Substitutions in an antibody Fv against a bacterial DUF4440 domain-containing protein

Target sequence: MTVFDQLRRLEPIFHTPAFGRTLDDFARRMTDDYWEVGASGTRYGRAEILAHLAASPPVDAGQAGWALSEAGIAELGGGTYLFTYALTQGGRRTRRATLWVRAGDDWQIRYHQGTLCGRASSSQL

Starting Fv, with VH and VL each numbered sequentially: VH: QVQLVQSGAEVKETGESLNISCKVSGNSFTRYFISWVRQMPGNGLEWMGRIFPGLSVINYRPSFQGHVTISADKSTSTAYLQWRSLKASDTAMYYCARRRPYFAYVNTITPDSDIWGQGTMVTVSS VL: EIVMTQSPLTLPVTPGAPASISCRSSQSLLDDRGFSGVDWYLQKPGQSPQLLIYLDSKRFSGVPDRFSGSGSGTDFTLKISRVEAEDVGVYYCMQSTRLHDFGQGTRLEIK

Here is the predicted structure of the unmutated complex.
């Protein structure tokens, strides 16, 4: 199984069975210095995102009907990979970038960023 | 059986400091949210903020940010609500409440998912 | 901050009759994952609040099935199919999608 296939099964992060199901699973998937920027531009540290996820009901991306497209991967060296994709969640479209690092025979996230895309319409502003 | 036991009633003057406590008996203190809720005399409930002790993450209602401090001591399983300088408008009943995070226990109902302390009455005179 | 508006503020009910309490949020409570989170609490006279309903419609452990919750987005309802004397108190909705905000409360009274 290629690195692309391995990481694709884990994305979208926090929302696939392969990524994890519990707060402890998520913590094990994250480097100690993990951080992210949400699609709103808000910065979250590791503890902050874990607490945020803990406060919310779990969401499975497949059951929610989220669509992942335009996936790409780049090897950055030292077991580090950049995985990029577009994510459609109902009427909301974002572009995502995740930095993955190898952890033994498995993977951890180091960084994630979402960027909000406009949804085209006749009245788009 | 899990209980949240709050410190006793307080009578204070404007400008004094105060620290009230909420001790959680029973299982894992660090795996639950602890919220503080204010109820002014004759009024409804007002959420003030919460702490997740296992991650040391604190969130405040913006109107309380900077006026109160929420903290926890994991070694004693105790959450705290603190004022450096009390106002007369701080006269109220204060509740702590414990709530289970969804991911730690999946999405099943349990009897201990939401538990409240008995309340601490704080009276502030000028 | 989200304003939660309850209606009515006082609800006198004949024993055995149904009751309905409305709660409206100042903005949609749906998050970007498609969930909204409204909880319902009862505060009986002289007691701490107790959870009745969470995630809009799920009954908390030990809550009688005469209590039900419904709604999504901005409009939420708590229903009691047959009011009993033990149901007297103040009912609060609370949004849990973006931290927390309580409604102002509805006092249920027996006629």
């Amino acid at each position: 199984m290629t690195v692309f296939d391995q990481l694709r099964r884990l994305e979208p992060i926090f929302h696939t069975p392969a990524f994890g199901r519990t707060l402890d699973d998520f913590a094990r998937r994250m480097t100690d210095d993990y951080w992210e920027v949400g699609a709103s531009g808000t910065r979250y540290g590791r503890a902050e995102i874990l607490a945020h996820l803990a406060a919310s009901p779990p969401v499975d991306a497949g059951q929610a009907g989220w669509a992942l497209s335009e996936a790409g991967i780049a090897e950055l060296g030292g077991g580090t990979y950049l995985f990029t994709y577009a994510l459609t969640q109902g009427g909301r479209r974002t572009r995502r970038a995740t930095l993955w690092v190898r952890a033994g025979d498995d993977w951890q996230i180091r960084y994630h960023q979402g960027t909000l895309c406009g949804r085209a319409s006749s009245s788009q502003l | 059986q899990v209980q949240l036991v709050q410190s006793g009633a307080e009578v204070k003057e404007t400008g004094e400091s105060l620290n009230i406590s909420c001790k959680v008996s029973g299982n894992s203190f660090t795996r639950y949210f602890i919220s503080w809720v204010r109820q002014m005399p004759g009024n409804g409930l007002e959420w003030m903020g919460r702490i997740f002790p296992g991650l040391s993450v604190i969130n405040y209602r913006p109107s309380f940010q900077g006026h109160v401090t929420i903290s926890a001591d994991k070694s004693t399983s105790t959450a705290y609500l603190q004022w450096r300088s009390l106002k007369a408008s701080d006269t109220a009943m204060y509740y702590c409440a414990r709530r289970r995070p969804y991911f730690a226990y999946v999405n099943t109902i349990t009897p201990d998912s939401d538990i409240w302390g008995q309340g601490t009455m704080v009276t502030v005179s000028s | 901050e989200i304003v939660m508006t309850q209606s009515p503020l006082t609800l006198p009910v004949t024993p055995g009759a149904p009751a309905s309490i409305s709660c409206r949020s100042s903005q949609s409570l749906l998050d970007d994952r498609g969930f909204s989170g409204v909880d319902w609490y009862l505060q009986k006279p002289g007691q701490s609040p107790q959870l009745l309903i969470y995630l809009d419609s799920k009954r908390f452990s030990g809550v009688p099935d005469r209590f039900s919750g419904s709604g999504s987005g901005t409009d939420f309802t708590l229903k009691i199919s047959r009011v009993e004397a033990e149901d007297v108190g103040v009912y609060y909705c609370m949004q849990s999608t973006r931290l927390h905000d309580f409604g102002q409360g509805t006092r249920l009274e027996i006629k």

All structures and outcomes here come from computation, and none has been measured experimentally.

1. VH P101, in CDR-H3, rests against target A54, while VH F103 only grazes target R21, L23 and P58. With VH P101→R + F103→E, does the binder become less sticky toward the target? No, it is predicted to become stickier, and both substitutions are carried forward. R101 still meets A54, and E103 only brushes P58. The contacts do not explain the gain, and neither substitution can be credited alone.

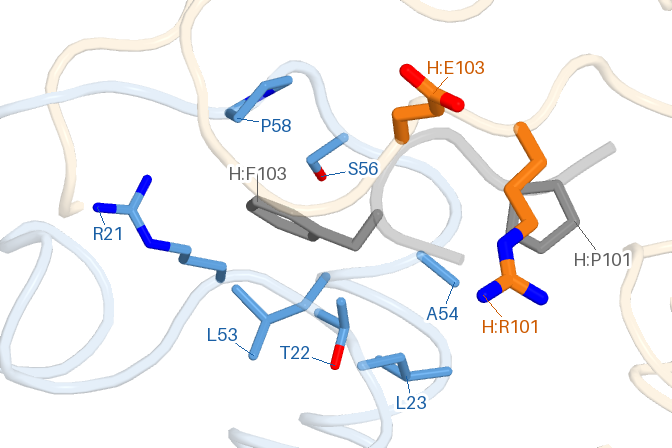
VH P101→R + F103→E, with old side chains in gray, new ones in orange and target residues, including R21, A54 and P58, in blue. Dashes in these pictures mark polar contacts in a single prediction; the text counts only contacts that most of the models share.

2. VH Y102 lies along target A55, S56, P57 and P58, and its backbone hydrogen-bonds to that of A54. How does VH Y102→G compare with the best design so far? It is predicted to underperform badly and is dropped. No reliable binding arrangement emerges. Glycine removes the ring and loosens the backbone, probably costing the loop its anchor where the target helix ends.

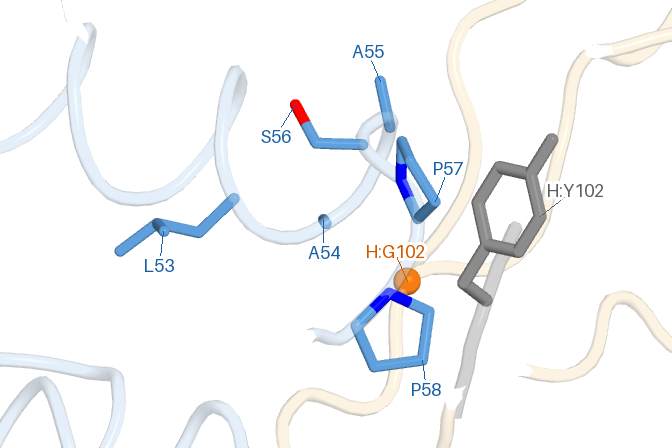
VH Y102→G beside target A54, A55, S56, P57 and P58.

3. VL F35, in CDR-L1, sits against target P57. What is the call on VL F35→W: keep, cut or indifferent? Indifferent; predicted binding is about flat, so F35 stays. Tryptophan also meets P57, while VL D32 and R33 lose hydrogen bonds to target Q89 and S56. Either ring seems able to cover the proline.

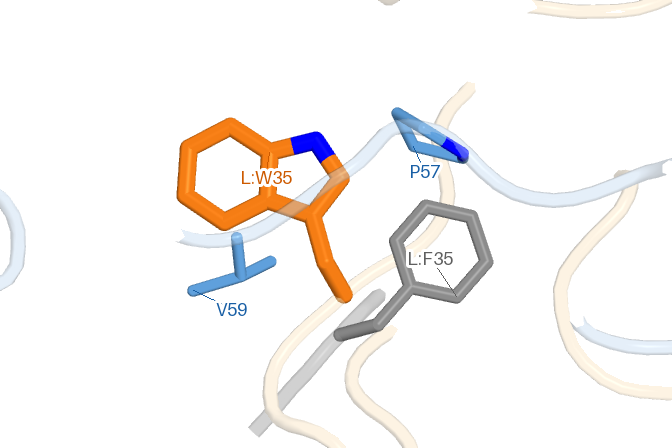
VL F35→W near target P57 and V59.

4. VH Y102 follows target A54 through P58, whereas VL G34 has no lasting target contact. Does VH Y102→F + VL G34→S make the binder less sticky? Yes, it is predicted to be less sticky, and the pair is dropped. The binder shifts: F102 touches target T22, L23, F26, L53, A54 and P57 but lacks the backbone bond to A54, and S34 remains unengaged. Either the missing hydroxyl or a constrained CDR-L1 could be responsible.

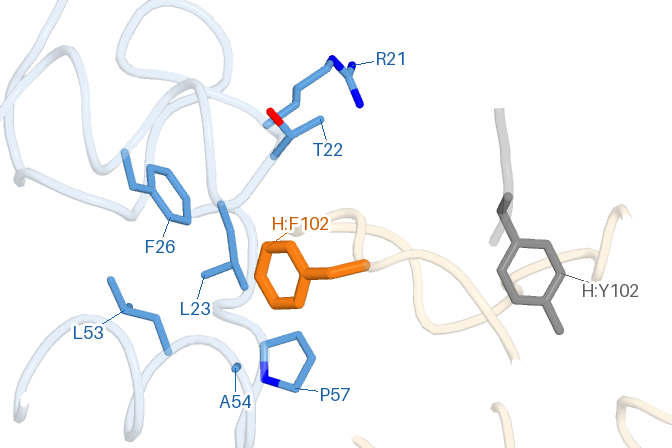
VH Y102→F near target L23, F26, L53 and P57, with the old binder laid onto the new pose.

5. VH L55, in CDR-H2, nestles against L50 and A51 on a target helix. How does VH L55→F measure up to the best design so far? It is expected to underperform, so leucine stays. The ring reaches target L23, A47 and L50 but gives up A51. A branched aliphatic side chain probably fits this helix face better than a broad ring.

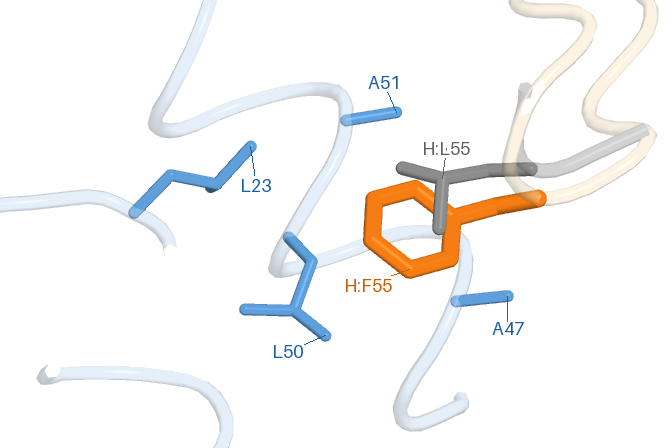
VH L55→F among target L23, A47, L50 and A51.

6. VH R101 touches target A54, and VL R33 leans on target H15 and hydrogen-bonds to S56. Should VH R101→P + VL R33→F be kept, cut or met with indifference? Cut; predicted binding worsens. P101 still touches A54, while F33 makes a backbone hydrogen bond to H15 and settles against target Y44, I49 and H52. VH Y102 loses target P58. Proline may restrict CDR-H3 unfavorably, but this candidate cannot separate the two effects.

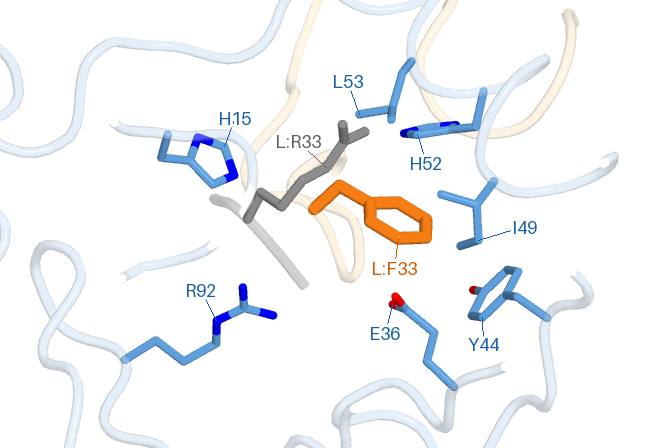
VL R33→F, one of the paired substitutions, near target H15, Y44, I49 and H52.

7. VH Y102 still spans target A54 through P58. Is the binder less sticky with VH Y102→N? Yes, far less by prediction, and tyrosine stays. As with glycine, no dependable pose is found. A short polar amide probably cannot replace a ring's broad contact with alanine and proline.

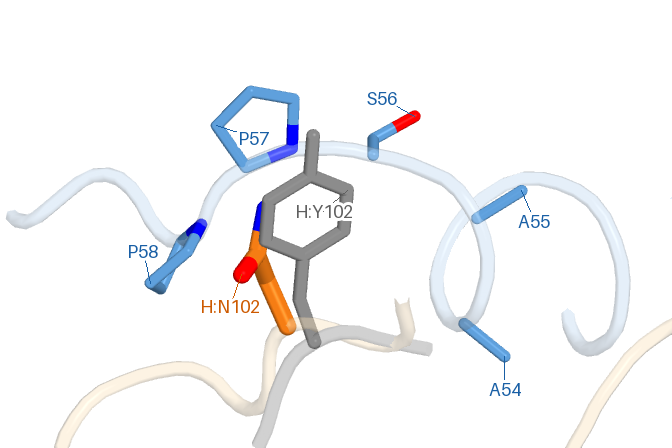
VH Y102→N beside target A54, A55, S56, P57 and P58.

8. VH Y105, in CDR-H3, contacts target P17, R21 and D60. How does VH Y105→F fare against the best design so far? It probably matches it and is not adopted. Phenylalanine lies against target H15, T16, P17, V59 and D60. The hydroxyl appears dispensable here, with one set of contacts traded for another.

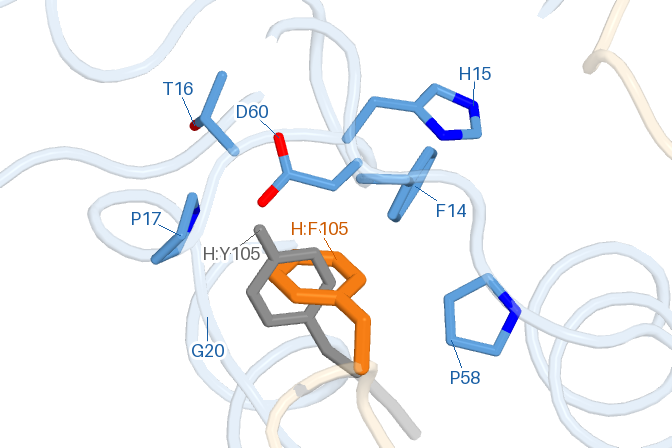
VH Y105→F near target H15, T16, P17 and D60.

9. VH A104 rests against target R21. Keep, cut or indifferent for VH A104→G? Keep; predicted binding improves. Glycine only skims target R21, L23, F26 and P58, but VH Y102 gains close contact with target A54. Removing the methyl group may let CDR-H3 bend into a better fit.

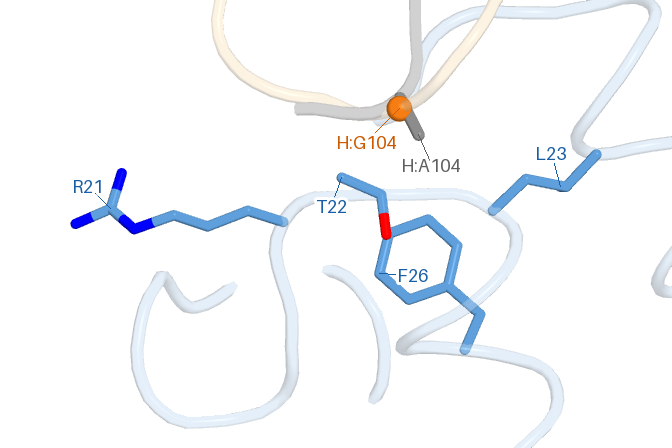
VH A104→G near target R21, T22, L23 and F26.

10. VL R33 now touches target H15 and hydrogen-bonds to H52. Does VL R33→F alone leave the binder less sticky? No, it is predicted to be stickier, and the substitution is retained. F33 again bonds through its backbone to H15 and fits against target Y44, I49 and H52, a largely aromatic and hydrophobic patch that plausibly suits a ring. VL L30 gains target R92, and VL D32 trades its bond to target Q89 for bonds to S40. This points to VH R101→P as the liability in candidate 6, although VH position 104 has also changed since then.

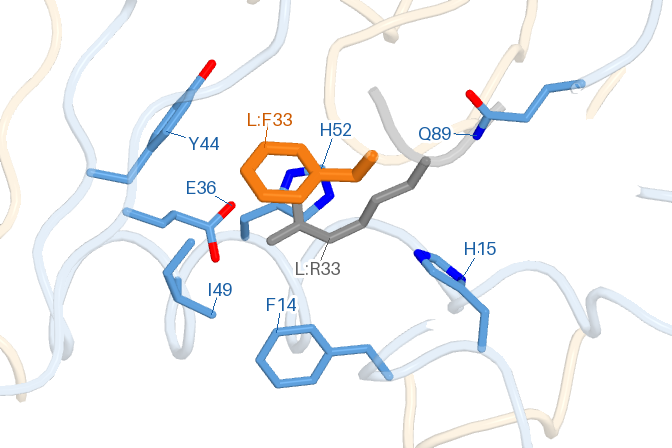
VL R33→F among target F14, H15, Y44, I49 and H52.

11. VH V106, in CDR-H3, makes no persistent contact with the target. How does VH V106→D compare with the best design so far? It is predicted to fall far short and is dropped. Aspartate does not engage the target either, and VL D32 loses its close fit against target S40. That hardly explains so large a loss; valine may support the loop from within, where a charge would be costly.

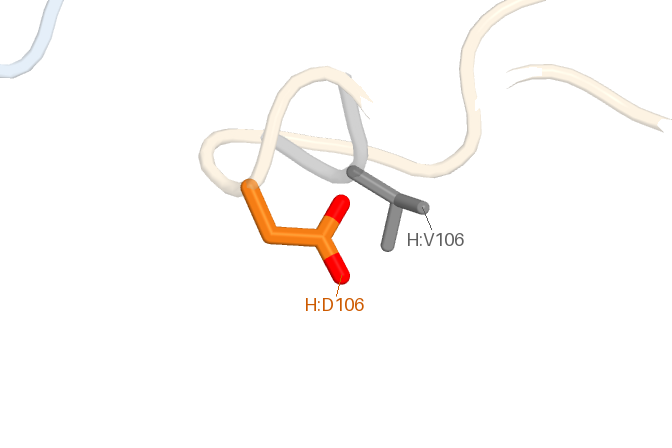
VH V106→D, with no target residue close enough to be drawn.

12. VL D31 hydrogen-bonds through its backbone to R92 on a target strand. What is the verdict on VL D31→Q: keep, cut or indifferent? Cut; predicted binding worsens sharply. The backbone bond survives and VL F35 gains target V59, but VL L30 loses R92, and VL D32 slips from target G38 and S40. The short acidic side chain may hold CDR-L1 in shape or complement the nearby arginine.

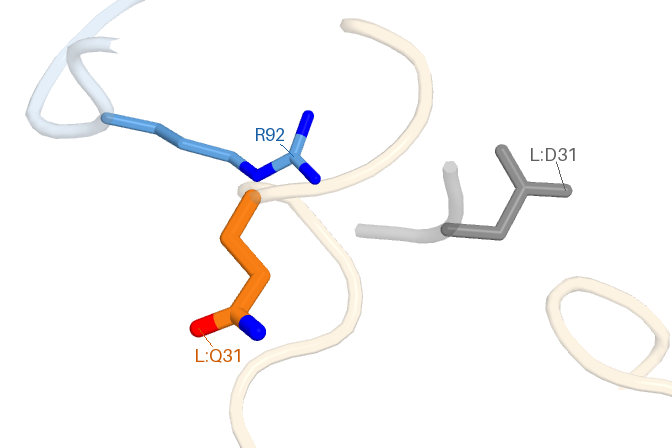
VL D31→Q near target R92, with the old binder laid onto the new pose.

13. VH Y102 now covers target A55, S56 and P57 and retains its backbone bond to A54. Does VH Y102→A make the binder less sticky? Yes, it is predicted to be much less sticky, and is rejected. Alanine holds no lasting contact, VL F35 and L55 both lose target P57, and VH Y105 loses target R21. Together with the glycine and asparagine results, this suggests that the large ring organizes the surrounding interface.

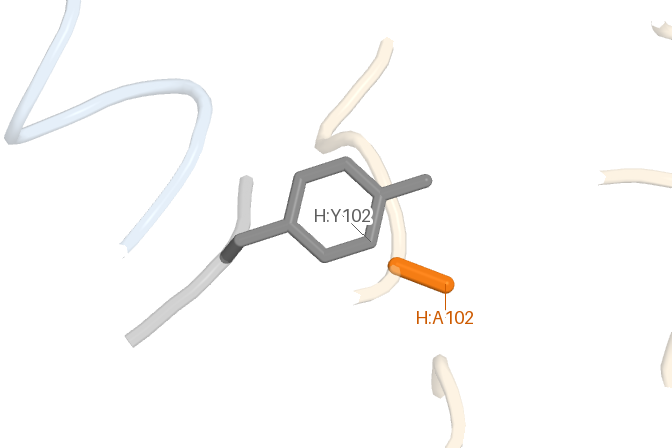
VH Y102→A, with the old binder laid onto the new pose and no target residue close enough to be drawn.

14. VH E103 makes only glancing contact with target R21, T22 and L23. How does VH E103→R stand against the best design so far? It probably outperforms it and is carried forward. Arginine hydrogen-bonds to the backbones of target R21 and L53, lies against L23, F26 and P58, and pairs its own backbone with that of A54. VH G104 and Y105 gain backbone bonds to target L23 and T22, respectively, as Y105 leaves F14, T16 and R21. Arginine's long stem likely suits the hydrophobic surface, while its tip donates bonds to backbone carbonyls, which glutamate cannot do.

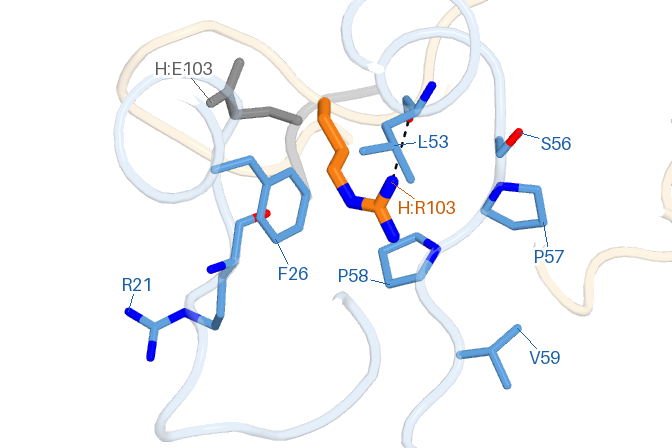
VH E103→R among target R21, F26, L53 and P58.

15. VL D32 fits against target G38, S40 and Y44, hydrogen-bonding to the backbones of A39 and S40 and the side chains of S40 and Y44. Is VL D32→S one to keep, cut or shrug at? Cut; predicted binding is far worse. Serine makes only a backbone bond to target R92. The binder shifts, and VH R103 loses its hold on target R21, L23 and A54. A lone hydroxyl probably cannot replace a carboxylate that accepts bonds from several directions.

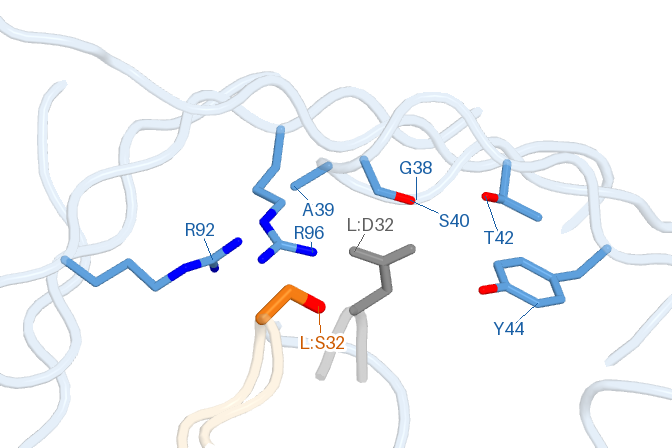
VL D32→S near target G38, A39, S40, Y44 and R92.

16. VH Y105 now touches target L23 and D24, with its backbone bonded to T22 and D24. Does the binder lose stickiness with VH Y105→L? No, it is predicted to be about equally sticky, so tyrosine stays. Leucine loses L23 but preserves the D24 contact and the backbone bonds. The main chain seems to do most of the work here.

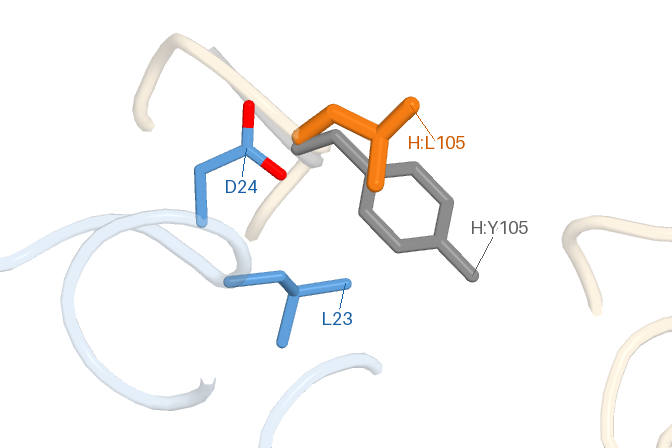
VH Y105→L beside target L23 and D24.

17. VH N59, in CDR-H2, hydrogen-bonds to target E48. How does VH N59→F compare with the best design so far? It probably matches it and is not adopted. The ring rests against E48 instead, and VH R103 gains a bond to the backbone of target S56. These new contacts may simply offset the lost hydrogen bond.

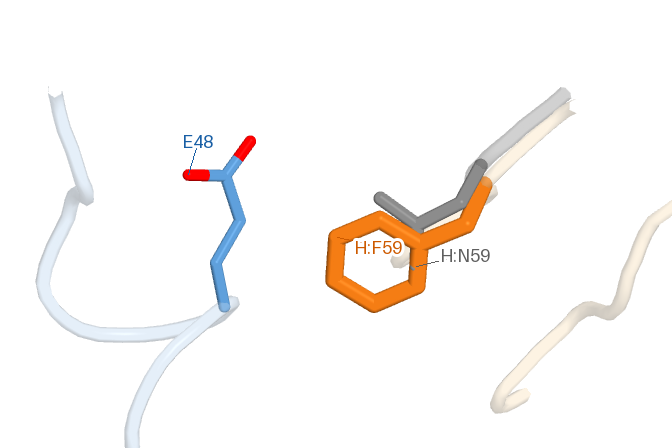
VH N59→F beside target E48.

The best design overall is candidate 14, carrying VH P101→R + F103→R + A104→G + VL R33→F. It is predicted to bind far better than the starting Fv, with a confidently modelled interface.

Final sequence: VH: QVQLVQSGAEVKETGESLNISCKVSGNSFTRYFISWVRQMPGNGLEWMGRIFPGLSVINYRPSFQGHVTISADKSTSTAYLQWRSLKASDTAMYYCARRRRYRGYVNTITPDSDIWGQGTMVTVSS VL: EIVMTQSPLTLPVTPGAPASISCRSSQSLLDDFGFSGVDWYLQKPGQSPQLLIYLDSKRFSGVPDRFSGSGSGTDFTLKISRVEAEDVGVYYCMQSTRLHDFGQGTRLEIK

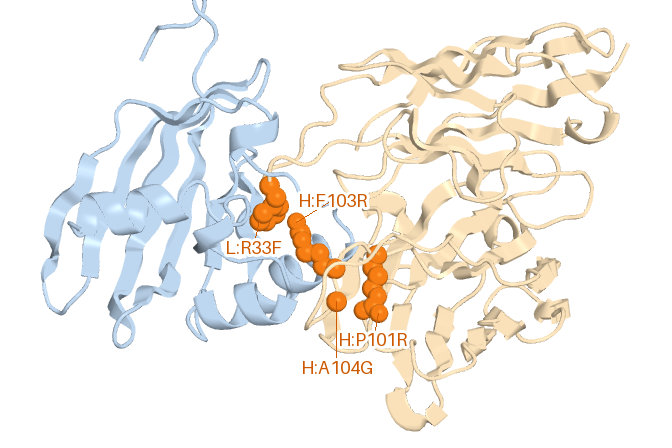
The final complex, with the target in pale blue, the binder in pale orange and side chains that differ from the start as orange spheres.

The predictions favor a binder that grips the target's A47–A55 helix and the loops and strands beside it. In CDR-H3, they favor tyrosine at VH 102 over target A55–P57, arginine at VH 103 bridging the backbones of target R21 and L53, and glycine at VH 104. Arginine also appears preferable to proline at VH 101, on indirect evidence. In CDR-H2, leucine suits VH 55 against target L50 and A51. In CDR-L1, the preference is for aspartate at VL 31 near target R92, aspartate at VL 32 bonding to target A39, S40 and Y44, and phenylalanine at VL 33 against target Y44, I49 and H52.

There is predicted latitude for tryptophan at VL 35, phenylalanine at VH 59, and phenylalanine or leucine at VH 105. The changes to avoid are small side chains at VH 102, phenylalanine at VH 55, glutamine at VL 31, serine at VL 32, and aspartate at VH 106, a position that matters in the predictions despite having no steady hold on the target.